# A minibinder against a DUF4283 protein

The surface this binder covers is part greasy and part charged. A hydrophobic patch of isoleucine, valine and leucine spreads across the target's strands, with a helix on one side and an edge bearing glutamates and an arginine on the other. The target is a DUF4283 domain-containing protein from Thalictrum thalictroides, possibly just one domain of it, and the binder has 94 residues.

Target: MDNTIQDLTNSILASMNLPTQPMRIVLPVEMLQTNANQWNHAIIFTLMNGNHLNPNQVMRAGKIKWKVIDACDIVRAGNNRFVCRFYNNNDLDRVEEQQPWTIMGSLVLMEEFRTGMIAANVIFETLPLWMGFRGLELEHLNTKTVRMIASAAGIVQTVLPVGVIPRTAEGFRARVGVLVHLPLVQGYTFNTLSKGDVWISYKYNNLPSLLHNLFEARSQQK

Starting binder: MEERVAAALERFERAVGERLSPEDREEALRNLRAAFAPPDLAGVRVRGLGIDLPERSSPEEVVDELAEALRSRPPGAVAYFVSALRNLKPRRRR

The predicted pose of the binder on its target:
């Protein structure tokens, strides 16, 4: 669009036999900054396998699901792509932190959206999952070791708790980013001081049934 | 830049025990070049995976940080690496 306008301008100047100097309109910086700031609290999302869904229904269902009916704007940003601007950071933080979500039966994939990003170029392939652990030994019960154990499942984002060391495996939780197109890792083998190698299982929290079936189907294929 | 990044990619492959295909290597380089093209980056954020990189990161430092994050090496470390680079963005100004 901007190149088309510049091309037209240059063509007119050339037909009038005038020097071709760049012409531009300087917009007020305050206006540009105000418009950019309205997108500081935004996500872009898509519904996995949701291309058939009515976009107006998706936008309404999203506001209801996230309890933000009067607290956000959702706009279409392409086929099966939606930008949601939250009016406050607390709603954005809650929605981001409480992934995974489903809307109209489809898994939501979302990414942070900021000024300068092109909505069509966003790649949706990762999902944060919270998980617990089964099979940790006494020597594993510290945050650094649990982080290393969690890293076999994906990219570790958070390990809880911070500070106080739980007495049992059930006291630790980790948030990991996983690729939705890879099999979900169910556990891994780790060394101990006295028991040789042991299997440690991951217990994923609040895994939607649609997502659970997808990971199982991919595992069974190979 | 290319020499330092190539060395860092070799360190990544050694750290995770998995080789980048030629296609993945080319995509990684393309995404790193795109992310570091602006002259005034305050830092770079790996989005979608929740990794915050140090302020004033270089492209080879991004690769080394991802190698550290992925060195515990479940299968698919390269897939995570390539995905992280697809969504590199400058950090917000302070």
């Amino acid at each position: 669009m901007d190149n088309t306008i510049q091309d037209l301008t240059n063509s007119i100047l050339a037909s009038m036999n005038l020097p071709t100097q760049p012409m531009r309109i300087v917009l007020p910086v305050e206006m540009l900054q105000t418009n950019a700031n309205q997108w500081n609290h935004a996500i872009i999302f898509t519904l996995m396998n949701g291309n058939h869904l009515n976009p107006n229904q998706v936008m309404r269902a999203g506001k209801i699901k996230w309890k933000v009916i009067d607290a956000c704007d959702i706009v279409r940003a392409g086929n099966n792509r939606f930008v949601c601007r939250f009016y406050n950071n607390n709603d954005l933080d809650r929605v981001e932190e409480q992934q995974p979500w489903t809307i109209m039966g489809s898994l939501v994939l979302m990414e942070e959206f900021r000024t300068g990003m092109i909505a069509a170029n966003v790649i949706f392939e990762t999902l944060p999952l919270w998980m617990g652990f089964r099979g940790l030994e006494l020597e594993h019960l510290n945050t650094k070791t649990v982080r290393m154990i969690a890293s076999a499942a994906g990219i570790v984002q958070t390990v809880l708790p911070v500070g106080v060391i739980p007495r049992t495996a059930e006291g630790f939780r980790a948030r990991v980013g996983v690729l939705v197109h890879l099999p979900l890792v169910q556990g891994y083998t780790f060394n101990t001081l006295s028991k040789g190698d042991v299997w440690i299982s991951y217990k994923y929290n609040n895994l939607p049934s649609l997502l659970h079936n997808l990971f199982e189907a991919r595992s069974q294929q190979k | 830049m290319e020499e330092r990044v190539a060395a860092a990619l070799e360190r990544f492959e050694r750290a995770v025990g998995e080789r980048l295909s030629p296609e993945d290597r080319e995509e990684a380089l393309r995404n790193l070049r795109a992310a570091f093209a602006p002259p005034d980056l305050a830092g770079v954020r790996v989005r979608g995976l929740g990794i915050d990189l140090p302020e004033r990161s270089s492209p080879e430092e991004v690769v080394d940080e991802l190698a550290e994050a992925l060195r515990s090496r479940p299968p698919g470390a390269v897939a995570y690496f390539v995905s992280a680079l697809r969504n590199l963005k400058p950090r917000r100004r302070r």

However believable they look, all the structures and binding effects here are computed, not measured. Mutations are always in the binder, and each design is compared with its parent, the best design so far.

## The charged edge and the hydrophobic patch

The binder's R45 forms a salt bridge with the target's E112, while its R86 bridges to E125 and rests against I123. After R45L+R86E, does predicted binding go down?

Yes, steeply, and the model cannot place the binder reliably. Leucine cannot pair with a charge, and glutamate would face another glutamate, so either mutation could be responsible.

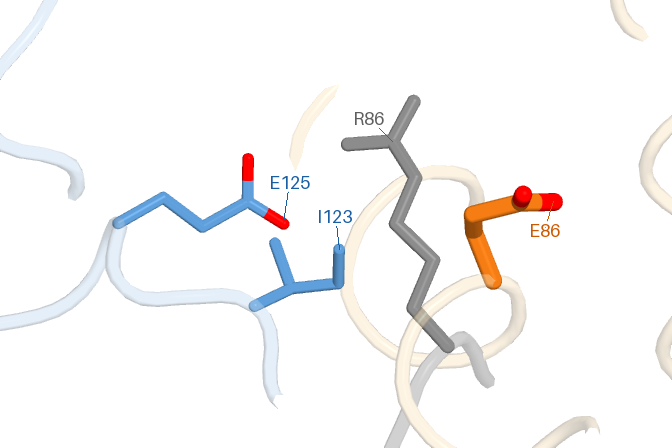
R86E overlaid on the parent's pose near I123 and E125, with the old side chain gray, the new one orange and target residues blue. In every panel, a dashed line is a polar contact in that particular model; the description keeps to bonds found in a majority of the models.

The binder's S83 hydrogen-bonds to the target's E125, and its R92 lies near the like-charged R114. Should we worry about S83I+R92M?

Yes, binding is predicted to worsen greatly, with no dependable pose. Methionine should relieve the repulsion, so suspicion falls on putting a branched, greasy isoleucine beside a carboxylate.

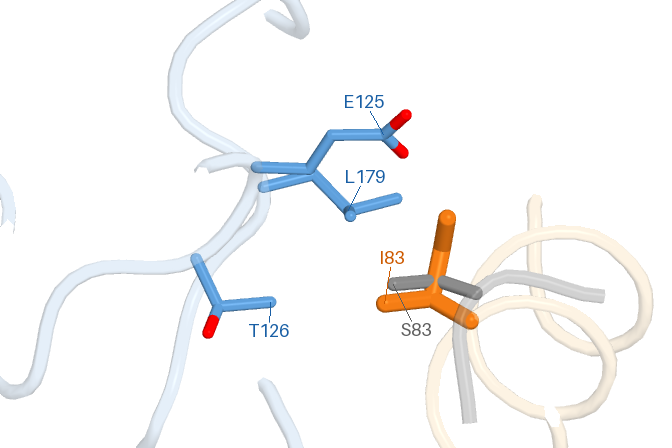
S83I with the target's E125, T126 and L179.

The binder's S72 grazes the target's M148 and S151. Its Y80 lies on I155, V178 and L179, and hydrogen-bonds to the L179 backbone. Does S72T+Y80N lose or gain affinity?

It loses a great deal of predicted affinity, and its placement becomes uncertain. Threonine is a small change at a light contact, so the likelier cause is asparagine, too short and polar to replace the ring.

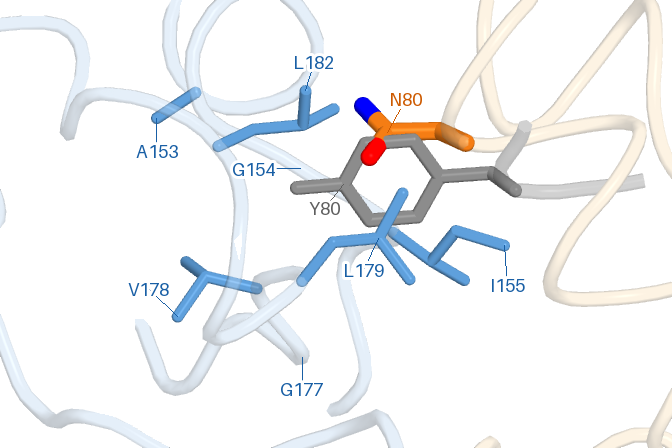
Y80N with the target's I155, V178, L179 and L182.

The binder's L49 nestles against the target's T126, I155 and G177, with a backbone hydrogen bond to Q157. Recall that R45 pairs with E112 and Y80 covers the hydrophobic patch. How does R45Q+L49Q+Y80S change binding?

It badly erodes predicted binding, leaving no convincing complex. A charge and two large nonpolar surfaces give way to neutral polar groups, and we cannot apportion the damage.

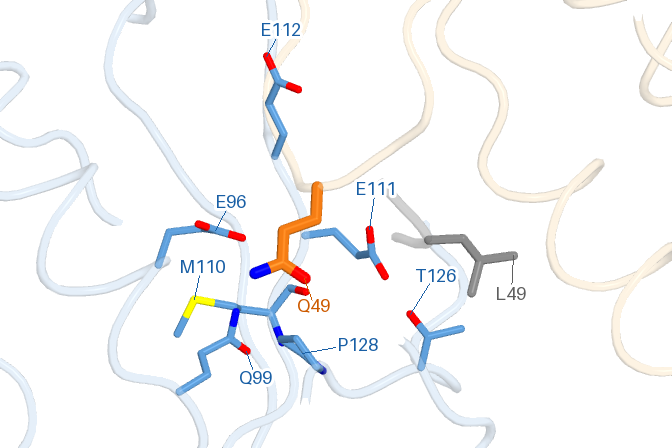
L49Q overlaid on the parent's pose, with the target's E111, E112 and T126.

## The loop after the first strand, and the C-terminal tail

The binder's R47 brushes the target's E111 and E112, K89 leans on R114 and M117, and R92 sits near R114. Does binding fall after R47A+K89R+R92K?

No, predicted binding rises, and this design becomes the parent. A47 only skims E111, R89 lies against M117, and K92 has no lasting contact. The pose shifts, so that the binder's S72 hydrogen-bonds to the target's S151 backbone and P75 meets V185, while S83 stops packing against E125. Less repulsion from R114 may help, as may the new seating, but no single mutation can claim the gain.

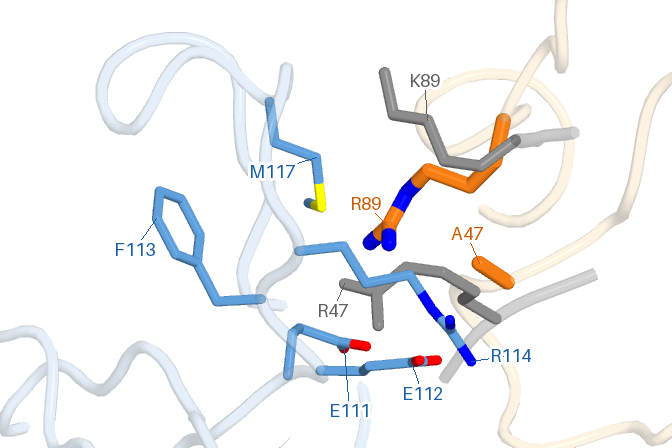
R47A and K89R with the target's E111, E112, R114 and M117.

The binder's G76 just reaches the target's L182, R86 still pairs with E125, and R89 touches M117. Is G76N+R86Q+R89K cause for concern?

Yes, the predicted loss is large. N76 meets L182 and K89 keeps M117, but Q86 holds only I123. The binder's S72 also lets go of S151, and Y80 of L182. Losing the salt bridge may contribute, and asparagine may crowd the tyrosine.

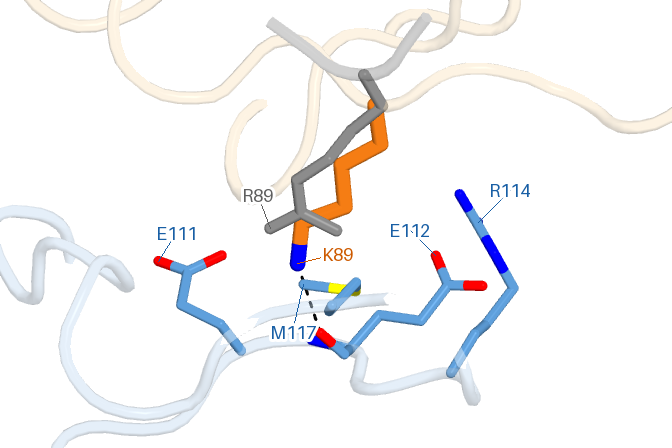
R89K with the target's E112, R114 and M117.

The binder's G48 makes a backbone hydrogen bond to the target's T126. Y80 spans the patch from G154 to L182, and R89 rests on M117. Which way does affinity move with G48Y+Y80P+R89Q?

Far down, in the prediction, and no pose is trustworthy. Proline is the natural suspect, since it removes the ring and can disrupt the helix that carries it.

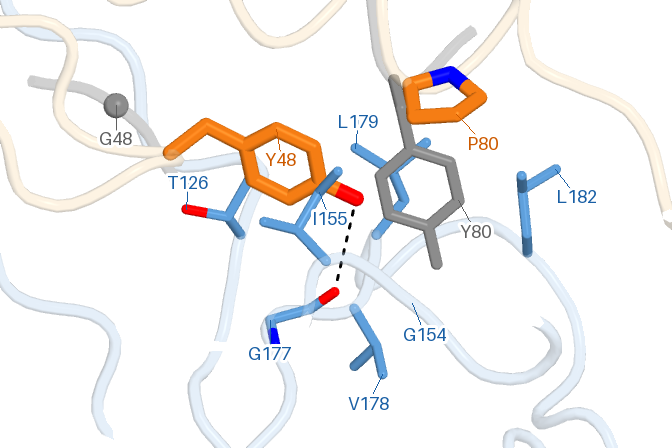
Y80P and G48Y with the target's T126, I155, V178 and L179.

Again the binder's G48 starts out bonded to the target's T126, while I51 lies against I155. What does G48Y+I51L do to binding?

It boosts predicted binding, and both mutations are carried forward. Y48 packs against T126 in place of the backbone bond, and L51 keeps I155. In a shifted pose, the binder's L49 gains G177 and A79 gains L182, although R45 loses its bridge to E112, S72 loses its bonds to S151, and R89 nears R114. Better nonpolar packing perhaps outweighs these costs.

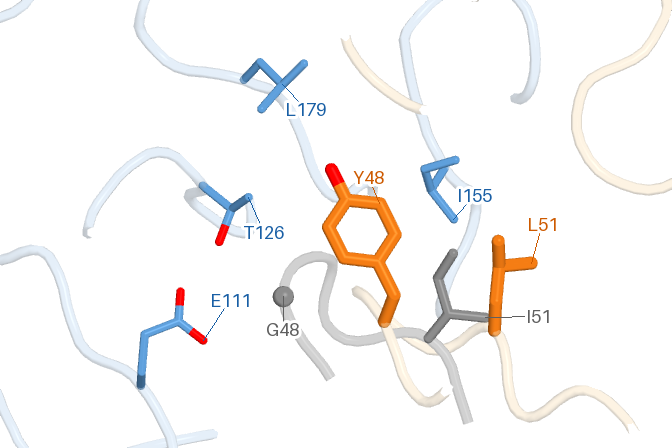
I51L and G48Y with the target's T126, I155 and L179.

## The fourth helix and its neighbors

The binder's E61 has no stable contact with the target, whereas S83 hydrogen-bonds to E125 and touches L179. Does E61R+S83N bring binding down?

Yes, predicted binding drops sharply, and the binder finds no settled position. Asparagine may fit poorly in this parent's arrangement, or the charge reversal may act indirectly. The contacts do not decide it.

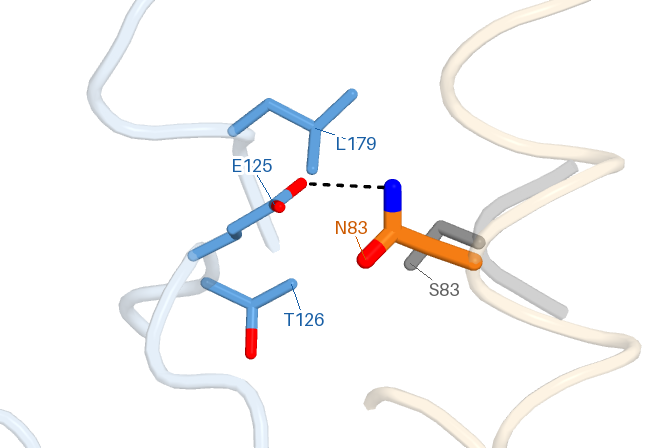
S83N with the target's E125, T126 and L179.

The binder's Y80 still covers the patch, and R89 now forms a salt bridge with the target's E112 while lying against R114. Might Y80I+R89Q wreck binding?

It is predicted to do heavy damage, with no reliable pose. Isoleucine is hydrophobic but lacks tyrosine's reach and hydroxyl, and glutamine gives up the charge pair. Greasiness alone may not be enough at 80.

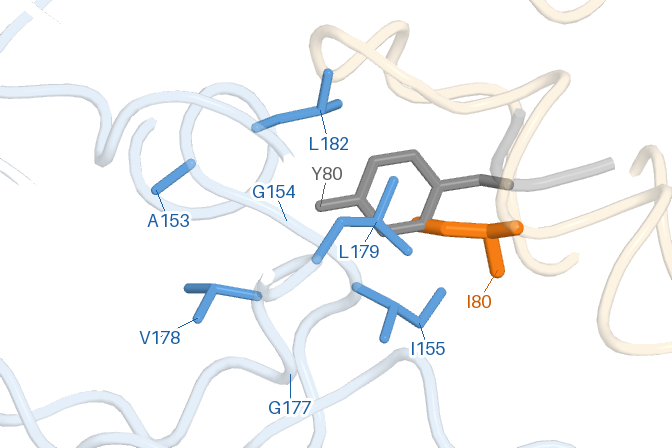
Y80I with the target's I155, V178, L179 and L182.

The binder's Y48 sits on the target's T126, Y80 bonds to the L179 backbone, and R86 pairs with E125. Is affinity lost or gained with Y48W+Y80F+R86F?

Much is lost in the model, along with any clear placement. Phenylalanine keeps the ring at 80 but cannot make the hydrogen bond. That hints at a role for the hydroxyl, though the bulkier W48 and uncharged F86 could also explain it.

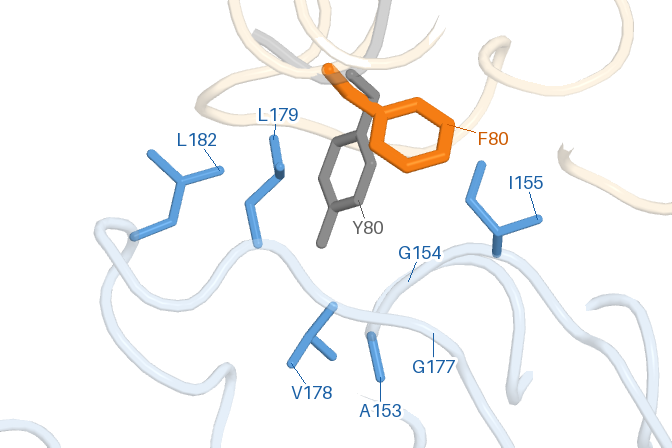
Y80F overlaid on the parent's pose, with the target's I155, V178 and L179.

The binder's G50 lightly touches the target's Q157, close to where Y48 meets T126, and R89 pairs with E112. How does binding respond to Y48W+G50S+R89I?

Predicted binding erodes severely, and the pose is unresolved. Added bulk and the loss of a flexible glycine may strain the loop, while isoleucine cannot pair with E112.

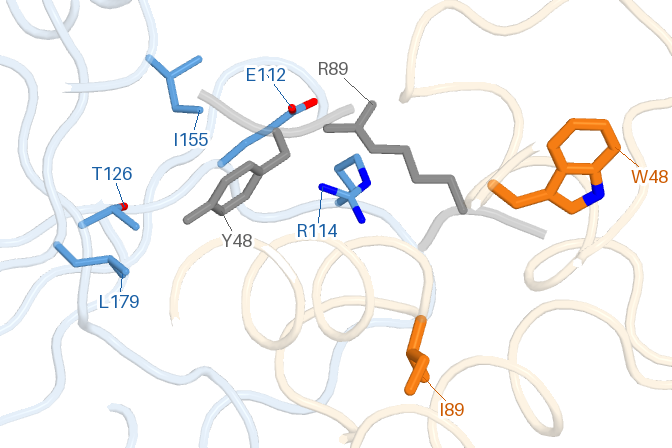
Y48W and R89I overlaid on the parent's pose, with the target's E112, R114 and T126.

## The loops around the target's I155

The binder's L49 lies against the target's T126, I155 and G177. Its R73 also touches I155 and hydrogen-bonds to the backbones of S151 and G154. Does binding decline after L49T+R73S?

Yes, by a wide predicted margin, and no credible pose emerges. Both replacements are shorter and probably leave I155 less covered, and serine is unlikely to reach arginine's backbone partners.

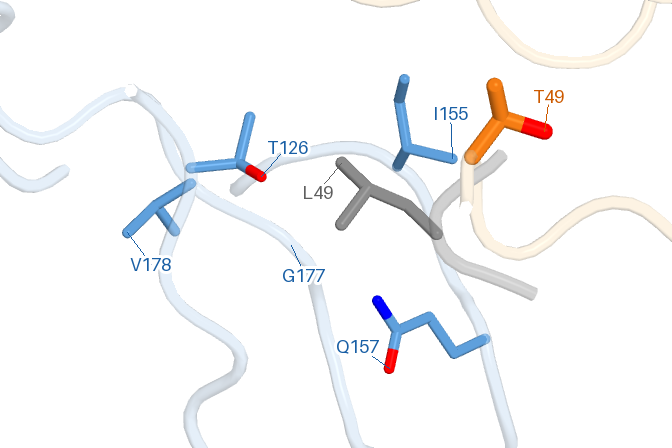
L49T with the target's T126, I155, Q157 and G177.

The binder's A35 makes no regular contact, Y48 rests on the target's T126, and R89 reaches E112 and R114. Should A35V+Y48F+R89V make us uneasy?

Yes, binding is expected to be much weaker. F48 still meets T126, but neither V35 nor V89 holds on to the target. The clearest change is the loss of the long, charged side chain at 89, although valine at 35 could disturb the fold.

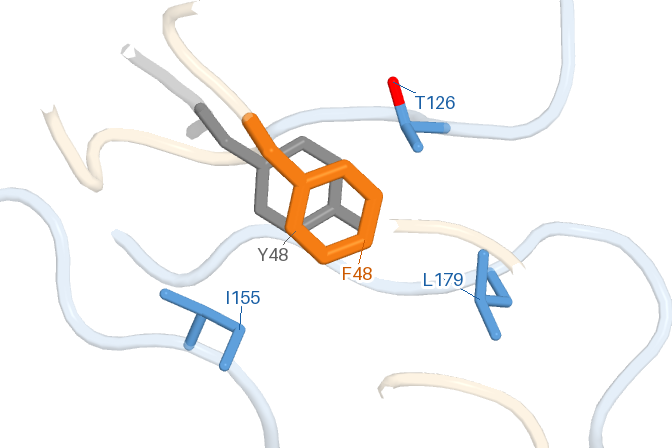
Y48F with the target's T126, I155 and L179.

The binder's V16 has no sustained target contact, while Y48 and R89 hold T126 and E112 respectively. Does V16A+Y48G+R89P gain affinity or lose it?

It suffers a large predicted loss and cannot be placed with confidence. Proline removes a charge and suits a strand poorly, and alanine may loosen the binder's own packing. The glycine's share is unknown.

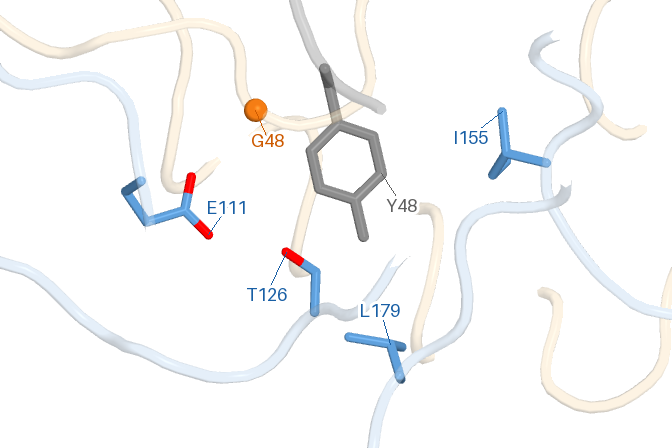
Y48G overlaid on the parent's pose, with the target's T126, I155 and L179.

The binder's Y48 touches the target's T126, L51 touches I155, and P74 lies against A152 and Y188. What becomes of binding with Y48K+L51P+P74D?

It deteriorates greatly in the prediction, with no firm pose. Charges replace two packing residues, and moving a proline from one loop to another probably reshapes both.

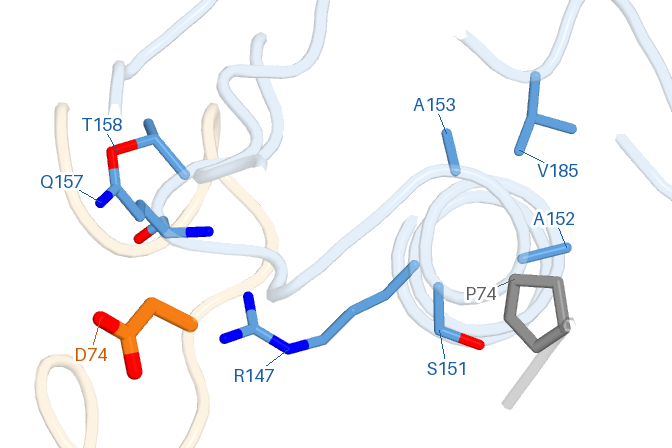
P74D overlaid on the parent's pose, with the target's S151, A152 and V185.

The binder's L49 and R73 both touch the target's I155, R73 bonds to the S151 and G154 backbones, and R89 pairs with E112. Does L49A+R73H+R89Q lower binding?

Yes, predicted binding goes down, though less drastically. A49 keeps T126, I155 and the backbone bond to Q157, but loses G177. H73 bonds to G154 and only packs against S151, and Q89 merely grazes M117. The binder's S72 and P75 pick up S151 and Y188, while A79 and S83 release L182 and L179. Thinner packing and the missing salt bridge plausibly add up.

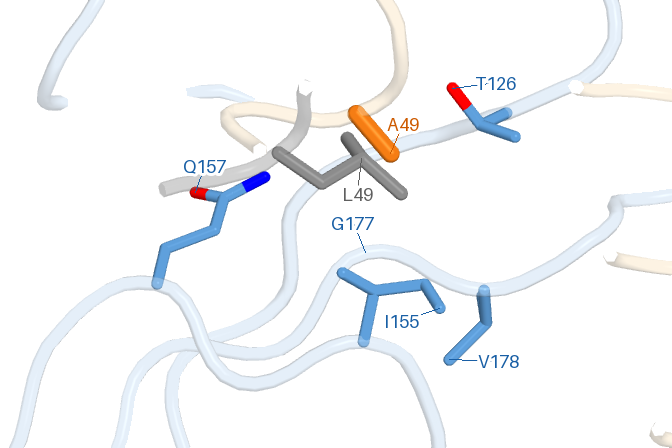
L49A with the target's T126, I155, Q157 and G177.

The binder's Y48 leans on the target's T126, E61 has no steady partner, and S83 contacts E125 and L179. Should we fear for binding with Y48G+E61R+S83N?

No, binding is predicted to improve, and all three mutations are kept. G48 skims T126 and Q157, R61 remains unengaged, and N83 touches L179 without bonding to E125. The binder's R45 regains E112, L49 adds V178 and L70 meets I155, while A79 leaves L182 and R86 loses its bridge to E125.

E61R+S83N fared very badly on this same parent, so restoring glycine makes the difference in this combination. Perhaps removing the ring lets the loop settle and accommodates the nearby asparagine.

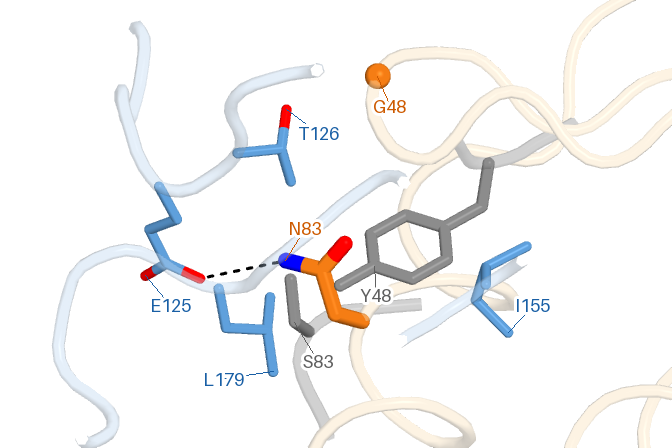
S83N and Y48G with the target's E125, T126, I155 and L179.

## What this target wants

That last design is the best overall, with a confidently modelled interface and far better predicted binding than the start. It carries R47A+I51L+E61R+S83N+K89R+R92K.

Final binder: MEERVAAALERFERAVGERLSPEDREEALRNLRAAFAPPDLAGVRVAGLGLDLPERSSPERVVDELAEALRSRPPGAVAYFVNALRNLRPRKRR

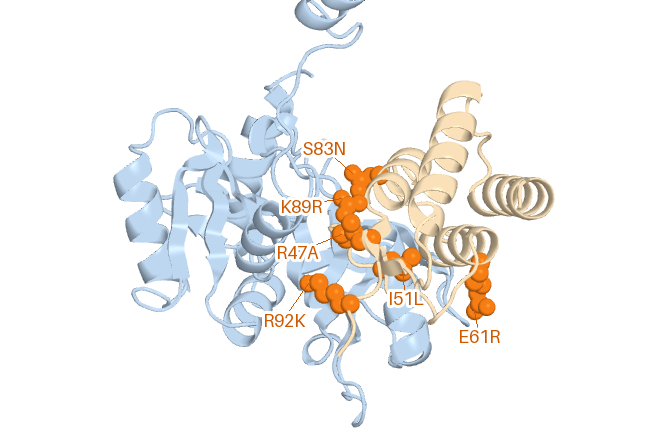
The final complex, with the target pale blue, the binder pale orange and side chains that differ from the start as orange spheres.

The predictions favor close nonpolar cover of the target's I155, V178 and L179, supplied by the binder's L49, L51, L70 and Y80. Tyrosine at 80 offers both a ring and a hydrogen bond to the L179 backbone. Every design replacing it, or L49, fares worse, though always with other mutations present. Along the target's M148, S151 and A152, the binder's loop from R71 to P74 adds packing and hydrogen bonds through S72, and P75 reaches V185.

At the charged edge, the predictions favor keeping arginine at binder positions 45, 86 and 89, although individual salt bridges come and go and only R45's, to E112, appears in the final interface. Positions 48 and 83 are best chosen together: tyrosine works with serine, and glycine with either serine or, alongside R61, asparagine.

The models argue against small or polar replacements over the hydrophobic patch, new prolines at the interface, an acid facing the target's E125, and uncharged residues at binder position 89.